Reading the interface of a minibinder for a bacterial DUF3750 protein

The target, a bacterial DUF3750 domain-containing protein: MRWALPWLALAAISGCAVLARSDWRQARRDSSGQAPHPGITPEAVVQVYAARAVGWRGVLAVHTWIAVKPSGAPSYTRYEVIGWRVDRGAPAVRVNRAGPDNYWFGSRPRLLADRRGDGVDALIARIEAAVTAYPYGSAYRTWPGPNSNTFTAYIARAVPELRLDLPPTAIGKDFLPGGAVFATSPGGLGVQVSLLGLAGVLVGWEEGVEVNLLGLTFGLDLKEPALKLPAAGRLGVP

The starting design, a 76-residue minibinder: MDDDDDGSSFAMMFLMMLMMPILEAIYKARYEEWRKKNGIDLDDDDIFDRLMNGDDDDDDSEDQEFGALYFASKEI

Here is the predicted structure of the unmutated complex.
């Protein structure tokens, strides 16, 4: 009886994904109201967001993206990786002029990083240079990567001032460029070992201690105590 | 209470991770086969832009259904 539960769960997940198809087609994709309005915000802004993936993948995973607004700019630029574009021969990185904080097919985005004001224009320039340098511009693989979270983590390592603590649900964040085994952590004050995003350990000031087993991340944040679990994400005191 | 299904729950999560590429491959193959049979160019990507822009398709066409299933099976 117990050994049948994994198969029943797979069947239920598959059925829920099919049934939810029409629901997420109608789902909210408008602004969540979290990003400061450009018309009243002359200062530079950088924000990083996560939202649960569409359908059953949202149980385990988030989609992440980066939004920037230079000083005085009338709008945000949003950078994210979209796998469907790669299958059509388009660049993996999608660049759009609007929607920094939009719902992701019904999933409300969570703000992961928010930098504003002095010095942020220089961060934006470095972010945009890192976007250009992103090595997987024509590749996408949901698991173990490269995917949207691979991209966001790559940018975070290139611009450590973001102090980005990606959630454990950001599957693909540990998929290192070029098959590298060692890197600095996305939070900027840590190091990690990772074998293709499938096995690894990370120790960092922002992230705490994380262990990656086949893409599922378990961890403890020691600075702001929290438990990090697959699916559930970060559980802790703010 | 300590012997609930914690080990079984993590096994389920790992199984879900293993099924990701399999389901993606299945829905990709179905979508590509459908497009080839109907003479639709594989570089036509307006389905994704319609989904992203909130254009509700009142049409239950196979193109929109196969594209949506492939998108849901792939994107994180």
């Amino acid at each position: 009886m117990r050994w049948a539960l994994p198969w029943l769960a797979l069947a239920a997940i598959s059925g829920c994904a099919v049934l939810a198809r029409s629901d997420w087609r109608q789902a909210r994709r408008d602004s969540s109201g979290q990003a400061p309005h450009p018309g009243i915000t002359p200062e530079a802004v950088v924000q990083v967001y996560a939202a649960r993936a569409v359908g059953w993948r949202g149980v385990l995973a988030v989609h992440t993206w980066i939004a920037v607004k230079p000083s005085g700019a009338p709008s945000y630029t949003r950078y994210e990786v979209i796998g469907w574009r790669v299958d059509r021969g388009a660049p993996a990185v999608r660049v759009n002029r609007a929607g920094p904080d939009n719902y992701w097919f019904g999933s409300r985005p969570r703000l992961l990083a928010d930098r504003r004001g002095d010095g942020v224009d220089a961060l934006i320039a470095r972010i945009e240079a890192a976007v250009t340098a992103y090595p997987y511009g024509s590749a996408y693989r949901t698991w173990p990567g490269p995917n949207s979270n691979t991209f966001t983590a790559y940018i975070a390592r290139a611009v450590p001032e973001l102090r980005l603590d990606l959630p454990p649900t950001a599957i693909g964040k540990d998929f290192l460029p070029g098959g590298a085994v060692f890197a600095t952590s996305p939070g900027g004050l840590g190091v990690q070992v990772s074998l293709l995003g499938l096995a690894g350990v990370l120790v960092g000031w922002e992230e705490g201690v994380e262990v990656n087993l086949l893409g599922l991340t378990f961890g403890l944040d020691l600075k702001e105590p929290a438990l990090k679990l697959p699916a559930a994400g970060r559980l802790g005191v703010p | 209470m300590d012997d609930d299904d914690d080990g079984s729950s993590f096994a389920m999560m790992f199984l879900m991770m293993l099924m990701m590429p399999i389901l993606e491959a299945i829905y990709k193959a179905r979508y590509e086969e459908w497009r080839k049979k109907n003479g639709i160019d594989l570089d036509d990507d307006d389905i994704f832009d319609r989904l992203m822009n909130g254009d509700d398709d009142d049409d239950d066409s196979e193109d929109q259904e196969f594209g949506a299933l492939y998108f849901a099976s792939k994107e994180i």

The target's site combines greasy side chains such as L60 and L216, exposed tryptophans such as W56, W84 and W143, and arginines such as R57 and R88. The binder meets it with three helices and a short tail.

All structures and outcomes here come from computation, with nothing measured in an assay. Each trial changes the baseline, the best design so far, and substitutions always refer to the binder.

Trial 1. What does P21->I do in the first helix? Prediction: the modelled interaction gets weaker. P21 rests against target W143, while the variant cannot be placed reliably on the target. Proline often bends a helix, so it may contribute shape as well as contact.

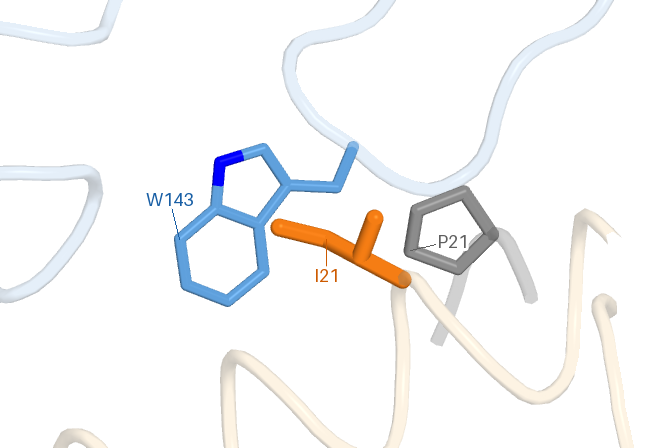
P21->I beside target W143, with the old side chain gray, the new one orange and target residues blue. Dashes in these pictures mark polar contacts in a single prediction; some don't hold up in repeat predictions, and the text doesn't count them.

Trial 2. How does Y31->S, further along that helix, fare? Prediction: the modelled interaction weakens. Y31 lies against target W84, and with serine the binder's position becomes uncertain. A small polar side chain probably cannot replace the ring's broad surface.

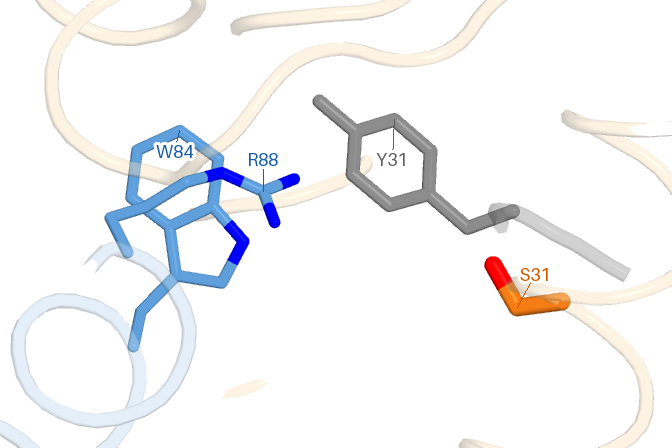
Y31->S near target W84 and R88, with the variant laid onto the earlier design's pose.

Trial 3. What comes of F48->W in the second helix? Prediction: modelled binding is about the same, and the baseline stays. Both rings touch target I82 and W84, but tryptophan trades target R94 for R97 and W104. Binder M52 loses its own contact with W104, so gains and losses may cancel.

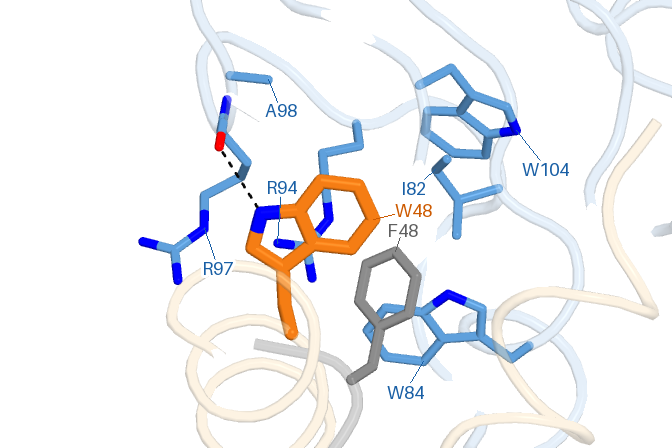
F48->W among target I82, W84, R94, R97 and W104.

Trial 4. What happens with Y70->Q + F71->R in the third helix? Prediction: the modelled interaction gets much weaker. Y70 leans on target W84 and hydrogen-bonds to D87, while F71 sits against target W104 and F105. The variant has no dependable pose. Lost aromatic packing is a plausible cause, though neither substitution can be blamed alone.

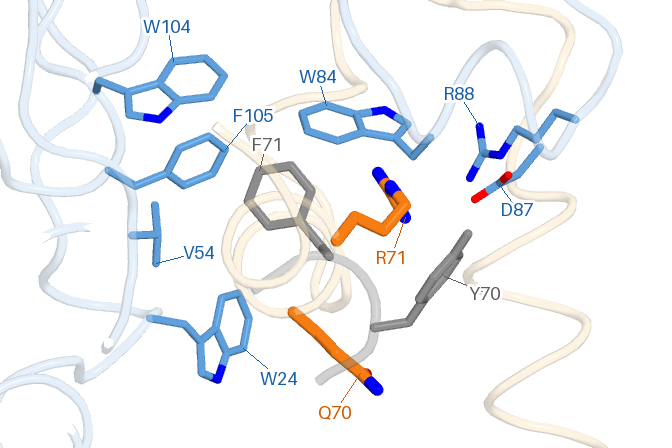
Y70->Q + F71->R with target W84, D87, W104 and F105.

Trial 5. How about M19->Q + L23->D in the first helix? Prediction: the modelled interaction gets stronger, and this becomes the baseline. Position 19 moves from target L10 to W56. Where leucine simply rests on W56, aspartate hydrogen-bonds to it and forms a salt bridge with target R57. Polar partners seem to suit this patch, but the pair shares the credit.

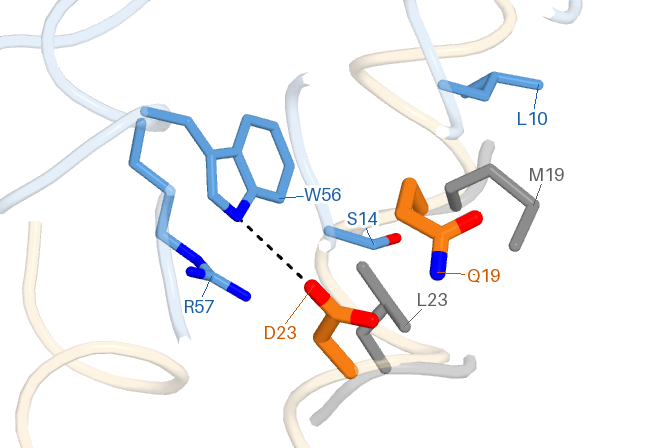
M19->Q + L23->D near target L10, W56 and R57.

Trial 6. What does L69->Q change in the third helix? Prediction: modelled binding strengthens, and Q69 is carried forward. Leucine only grazes target A17, and glutamine only grazes target R21, so direct contacts explain little. A polar residue may suit this fringe position, and binder E65 gains a salt bridge with target R25.

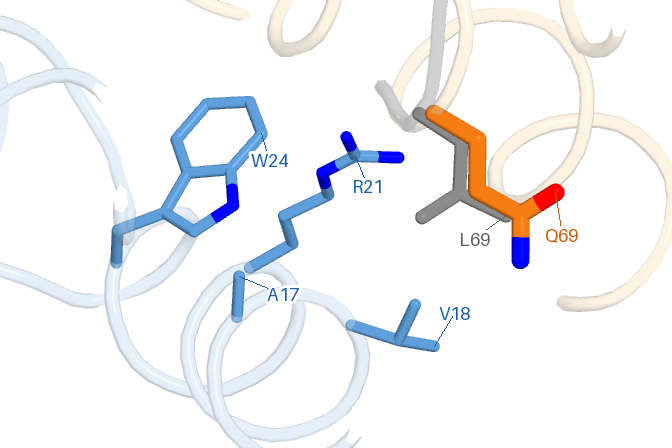
L69->Q near target A17 and R21.

Trial 7. What follows from D44->P in the second helix? Prediction: a weaker modelled interaction. D44 has no lasting target contact in this baseline, whereas proline touches target R88 and its backbone hydrogen-bonds to W84. These additions do not explain the decline. Removing a negative charge near target arginines, or constraining the backbone, might.

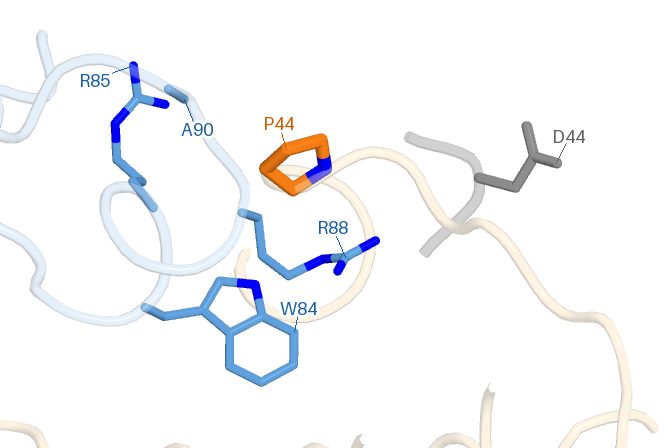
D44->P near target W84, R85 and R88, with the old binder laid onto the new pose.

Trial 8. How does M20->L + D23->K play out in the first helix? Prediction: the modelled interaction loses strength. Leucine keeps methionine's contacts with target W56 and R57 but exchanges L60 for T142 and W143. Lysine loses aspartate's hydrogen bond to target W56 and brings a positive charge near R57. Either change could be responsible.

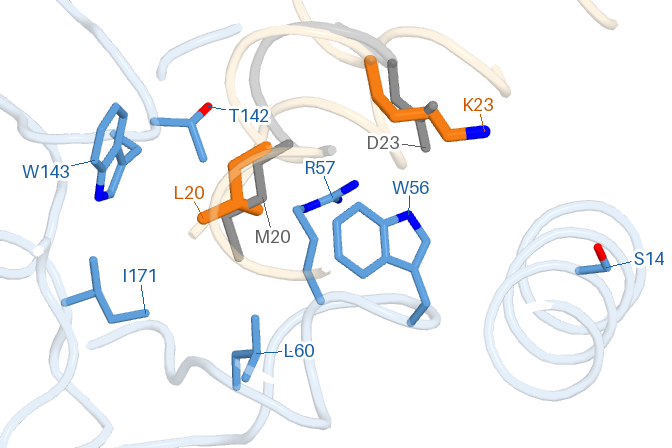
M20->L + D23->K with target W56, R57, L60, T142 and W143.

Trial 9. What is the effect of A72->I in the third helix? Prediction: modelled binding gets weaker. Isoleucine keeps alanine's contacts with target W24 and V54 and adds F105. However, binder A68, F71 and K74 each lose a contact, suggesting that the branched side chain nudges its neighbours out of place.

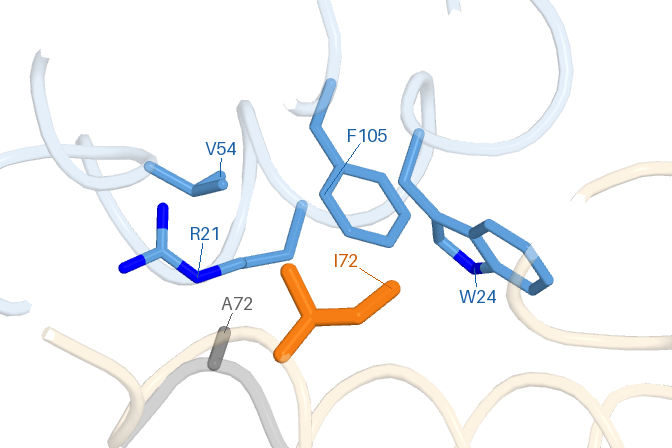
A72->I among target W24, V54 and F105.

Trial 10. And S73->D, the next residue along? Prediction: the modelled interaction is far weaker. Aspartate retains serine's backbone hydrogen bond to target R57 and adds a salt bridge with R21. Meanwhile binder D23, I47 and F48 lose contacts. The new charge may pull the binder into a poorer fit, although the contacts do not settle the cause.

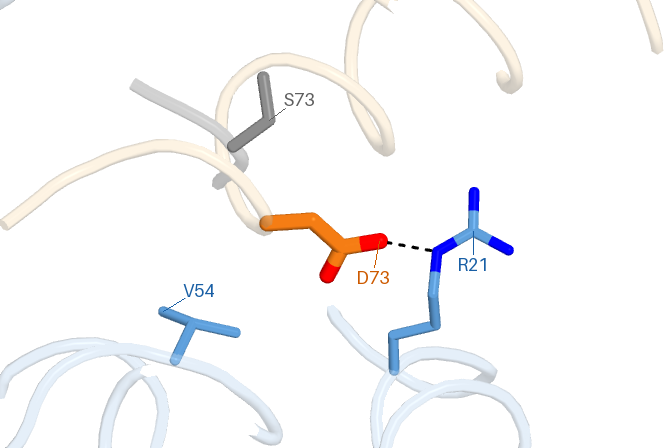
S73->D near target R21 and V54, with the old binder laid onto the new pose.

Trial 11. What does D23->V do in the first helix? Prediction: modelled binding weakens sharply. Aspartate's hydrogen bond to target W56 disappears, valine merely brushes W56 and R57, and binder Q19 loses W56 too. Together with the leucine and lysine variants, this suggests a preference for a negatively charged hydrogen-bond acceptor here.

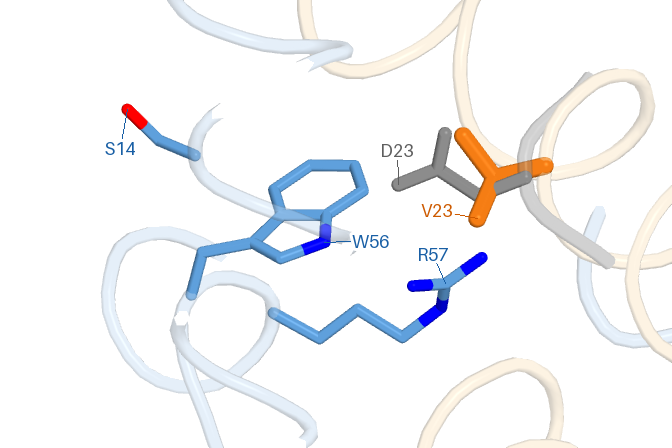
D23->V beside target W56 and R57.

Trial 12. How does M20->Y fare, a turn earlier? Prediction: the modelled interaction becomes much weaker. Tyrosine keeps target W56 and R57, reaches A61, T142 and W143, and hydrogen-bonds to the R57 backbone. Like leucine, though, it gives up target L60, and binder A68, A72 and K74 also lose contacts. Flexible, unbranched methionine may fit this space better than either replacement.

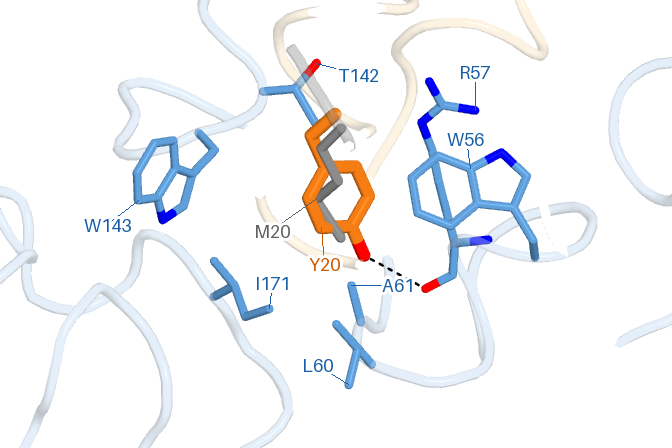
M20->Y among target W56, R57, L60, A61, T142 and W143.

Trial 13. What comes of E75->M in the tail? Prediction: a stronger modelled interaction, making this the baseline. Glutamate touches target I82 and G83 and hydrogen-bonds to the backbone of G83 and W84. Methionine instead nestles among target W24, V54, W84, W104 and F105, with its backbone hydrogen-bonding to H63. Filling this aromatic pocket with a nonpolar chain probably outweighs the losses, which include binder D23's hydrogen bond to target W56.

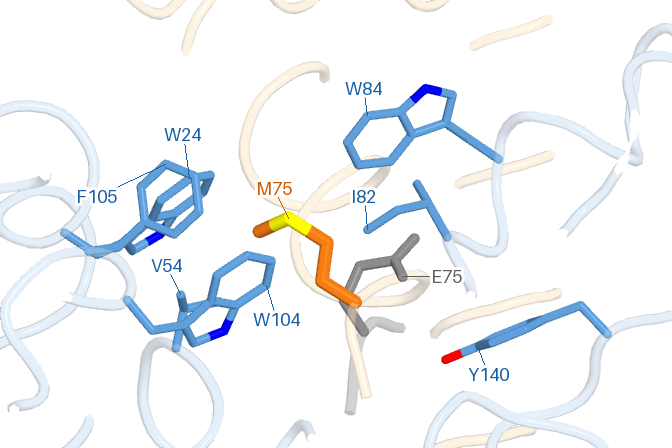
E75->M with target W24, V54, I82, W84, W104 and F105.

Trial 14. What happens with M17->L + A25->I in the first helix? Prediction: modelled binding is essentially unchanged, so the baseline holds. Leucine preserves methionine's contacts with target W143, I171, G215 and L216 and adds L60. A25 has no regular partner, and isoleucine just skims target R141. The similar packing fits the similar outcome.

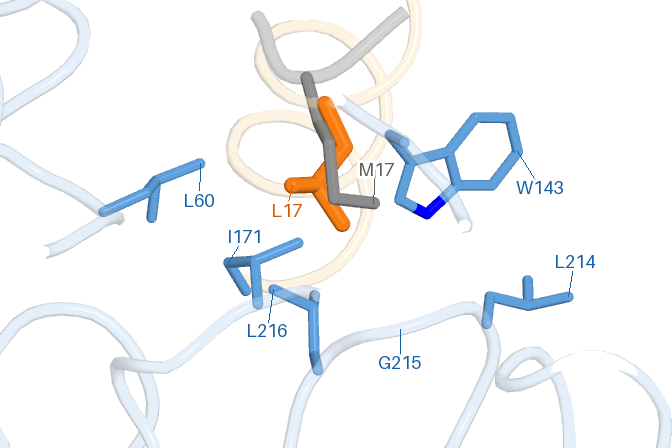
M17->L, part of M17->L + A25->I, among target L60, W143, I171, G215 and L216.

Trial 15. How about D45->Y + F71->I, in the second and third helices? Prediction: the modelled interaction weakens greatly. D45 hydrogen-bonds to target W84 and forms salt bridges with R85 and R97, while tyrosine finds no stable partner. Position 71 touches target W84 with either side chain. The lost charge pairing is the more visible suspect, but losing the phenylalanine ring may matter too.

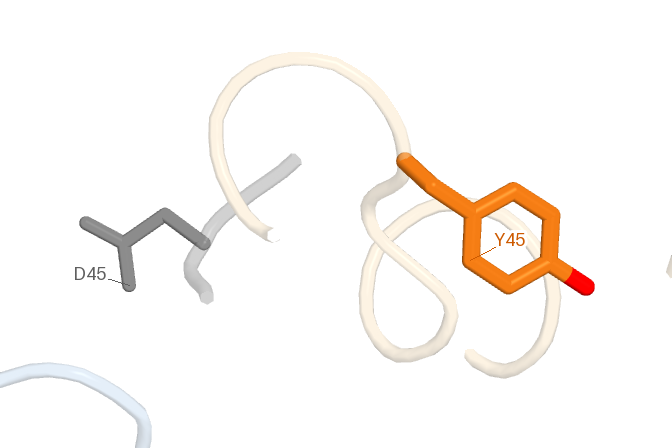
D45->Y, part of D45->Y + F71->I, with the old binder laid onto the new pose and no target residue close enough to draw.

The best design carries M19->Q + L23->D + L69->Q + E75->M. Its predicted interaction is far stronger than that of the starting design, and its interface is modelled with confidence.

The final sequence: MDDDDDGSSFAMMFLMMLQMPIDEAIYKARYEEWRKKNGIDLDDDDIFDRLMNGDDDDDDSEDQEFGAQYFASKMI

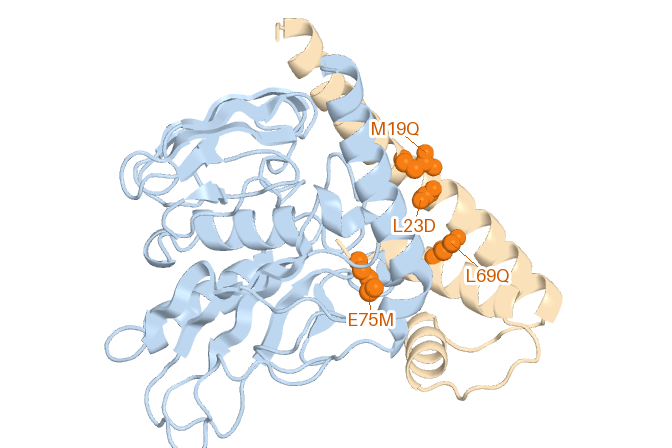
The final complex, with the target pale blue, the binder pale orange and side chains that differ from the start as orange spheres.

What does this target want from a binder? The predictions favor a nonpolar face on the first helix, with binder F10, M13, M16 and M17 covering the patch around target L60 and L216, flexible methionine at 20, and proline at 21 against target W143. They also favor methionine at 75 in the target's aromatic pocket. Aromatic residues at binder 31, 48, 70 and 71 look worth keeping around target W84, though 70 and 71 are only changed in pairs and Y31 has no steady contact in the final model.

Around that packing, the predictions favor aspartate at binder 23 facing target R57, glutamine at 69 and, less certainly, glutamine at 19 and aspartates at 44 and 45 by the target's arginines. They disfavor tyrosine at 20, valine at 23, proline at 44, isoleucine at 72 and aspartate at 73. Several of those add local contacts while weakening modelled binding, so each side chain is best judged by how the whole interface settles around it.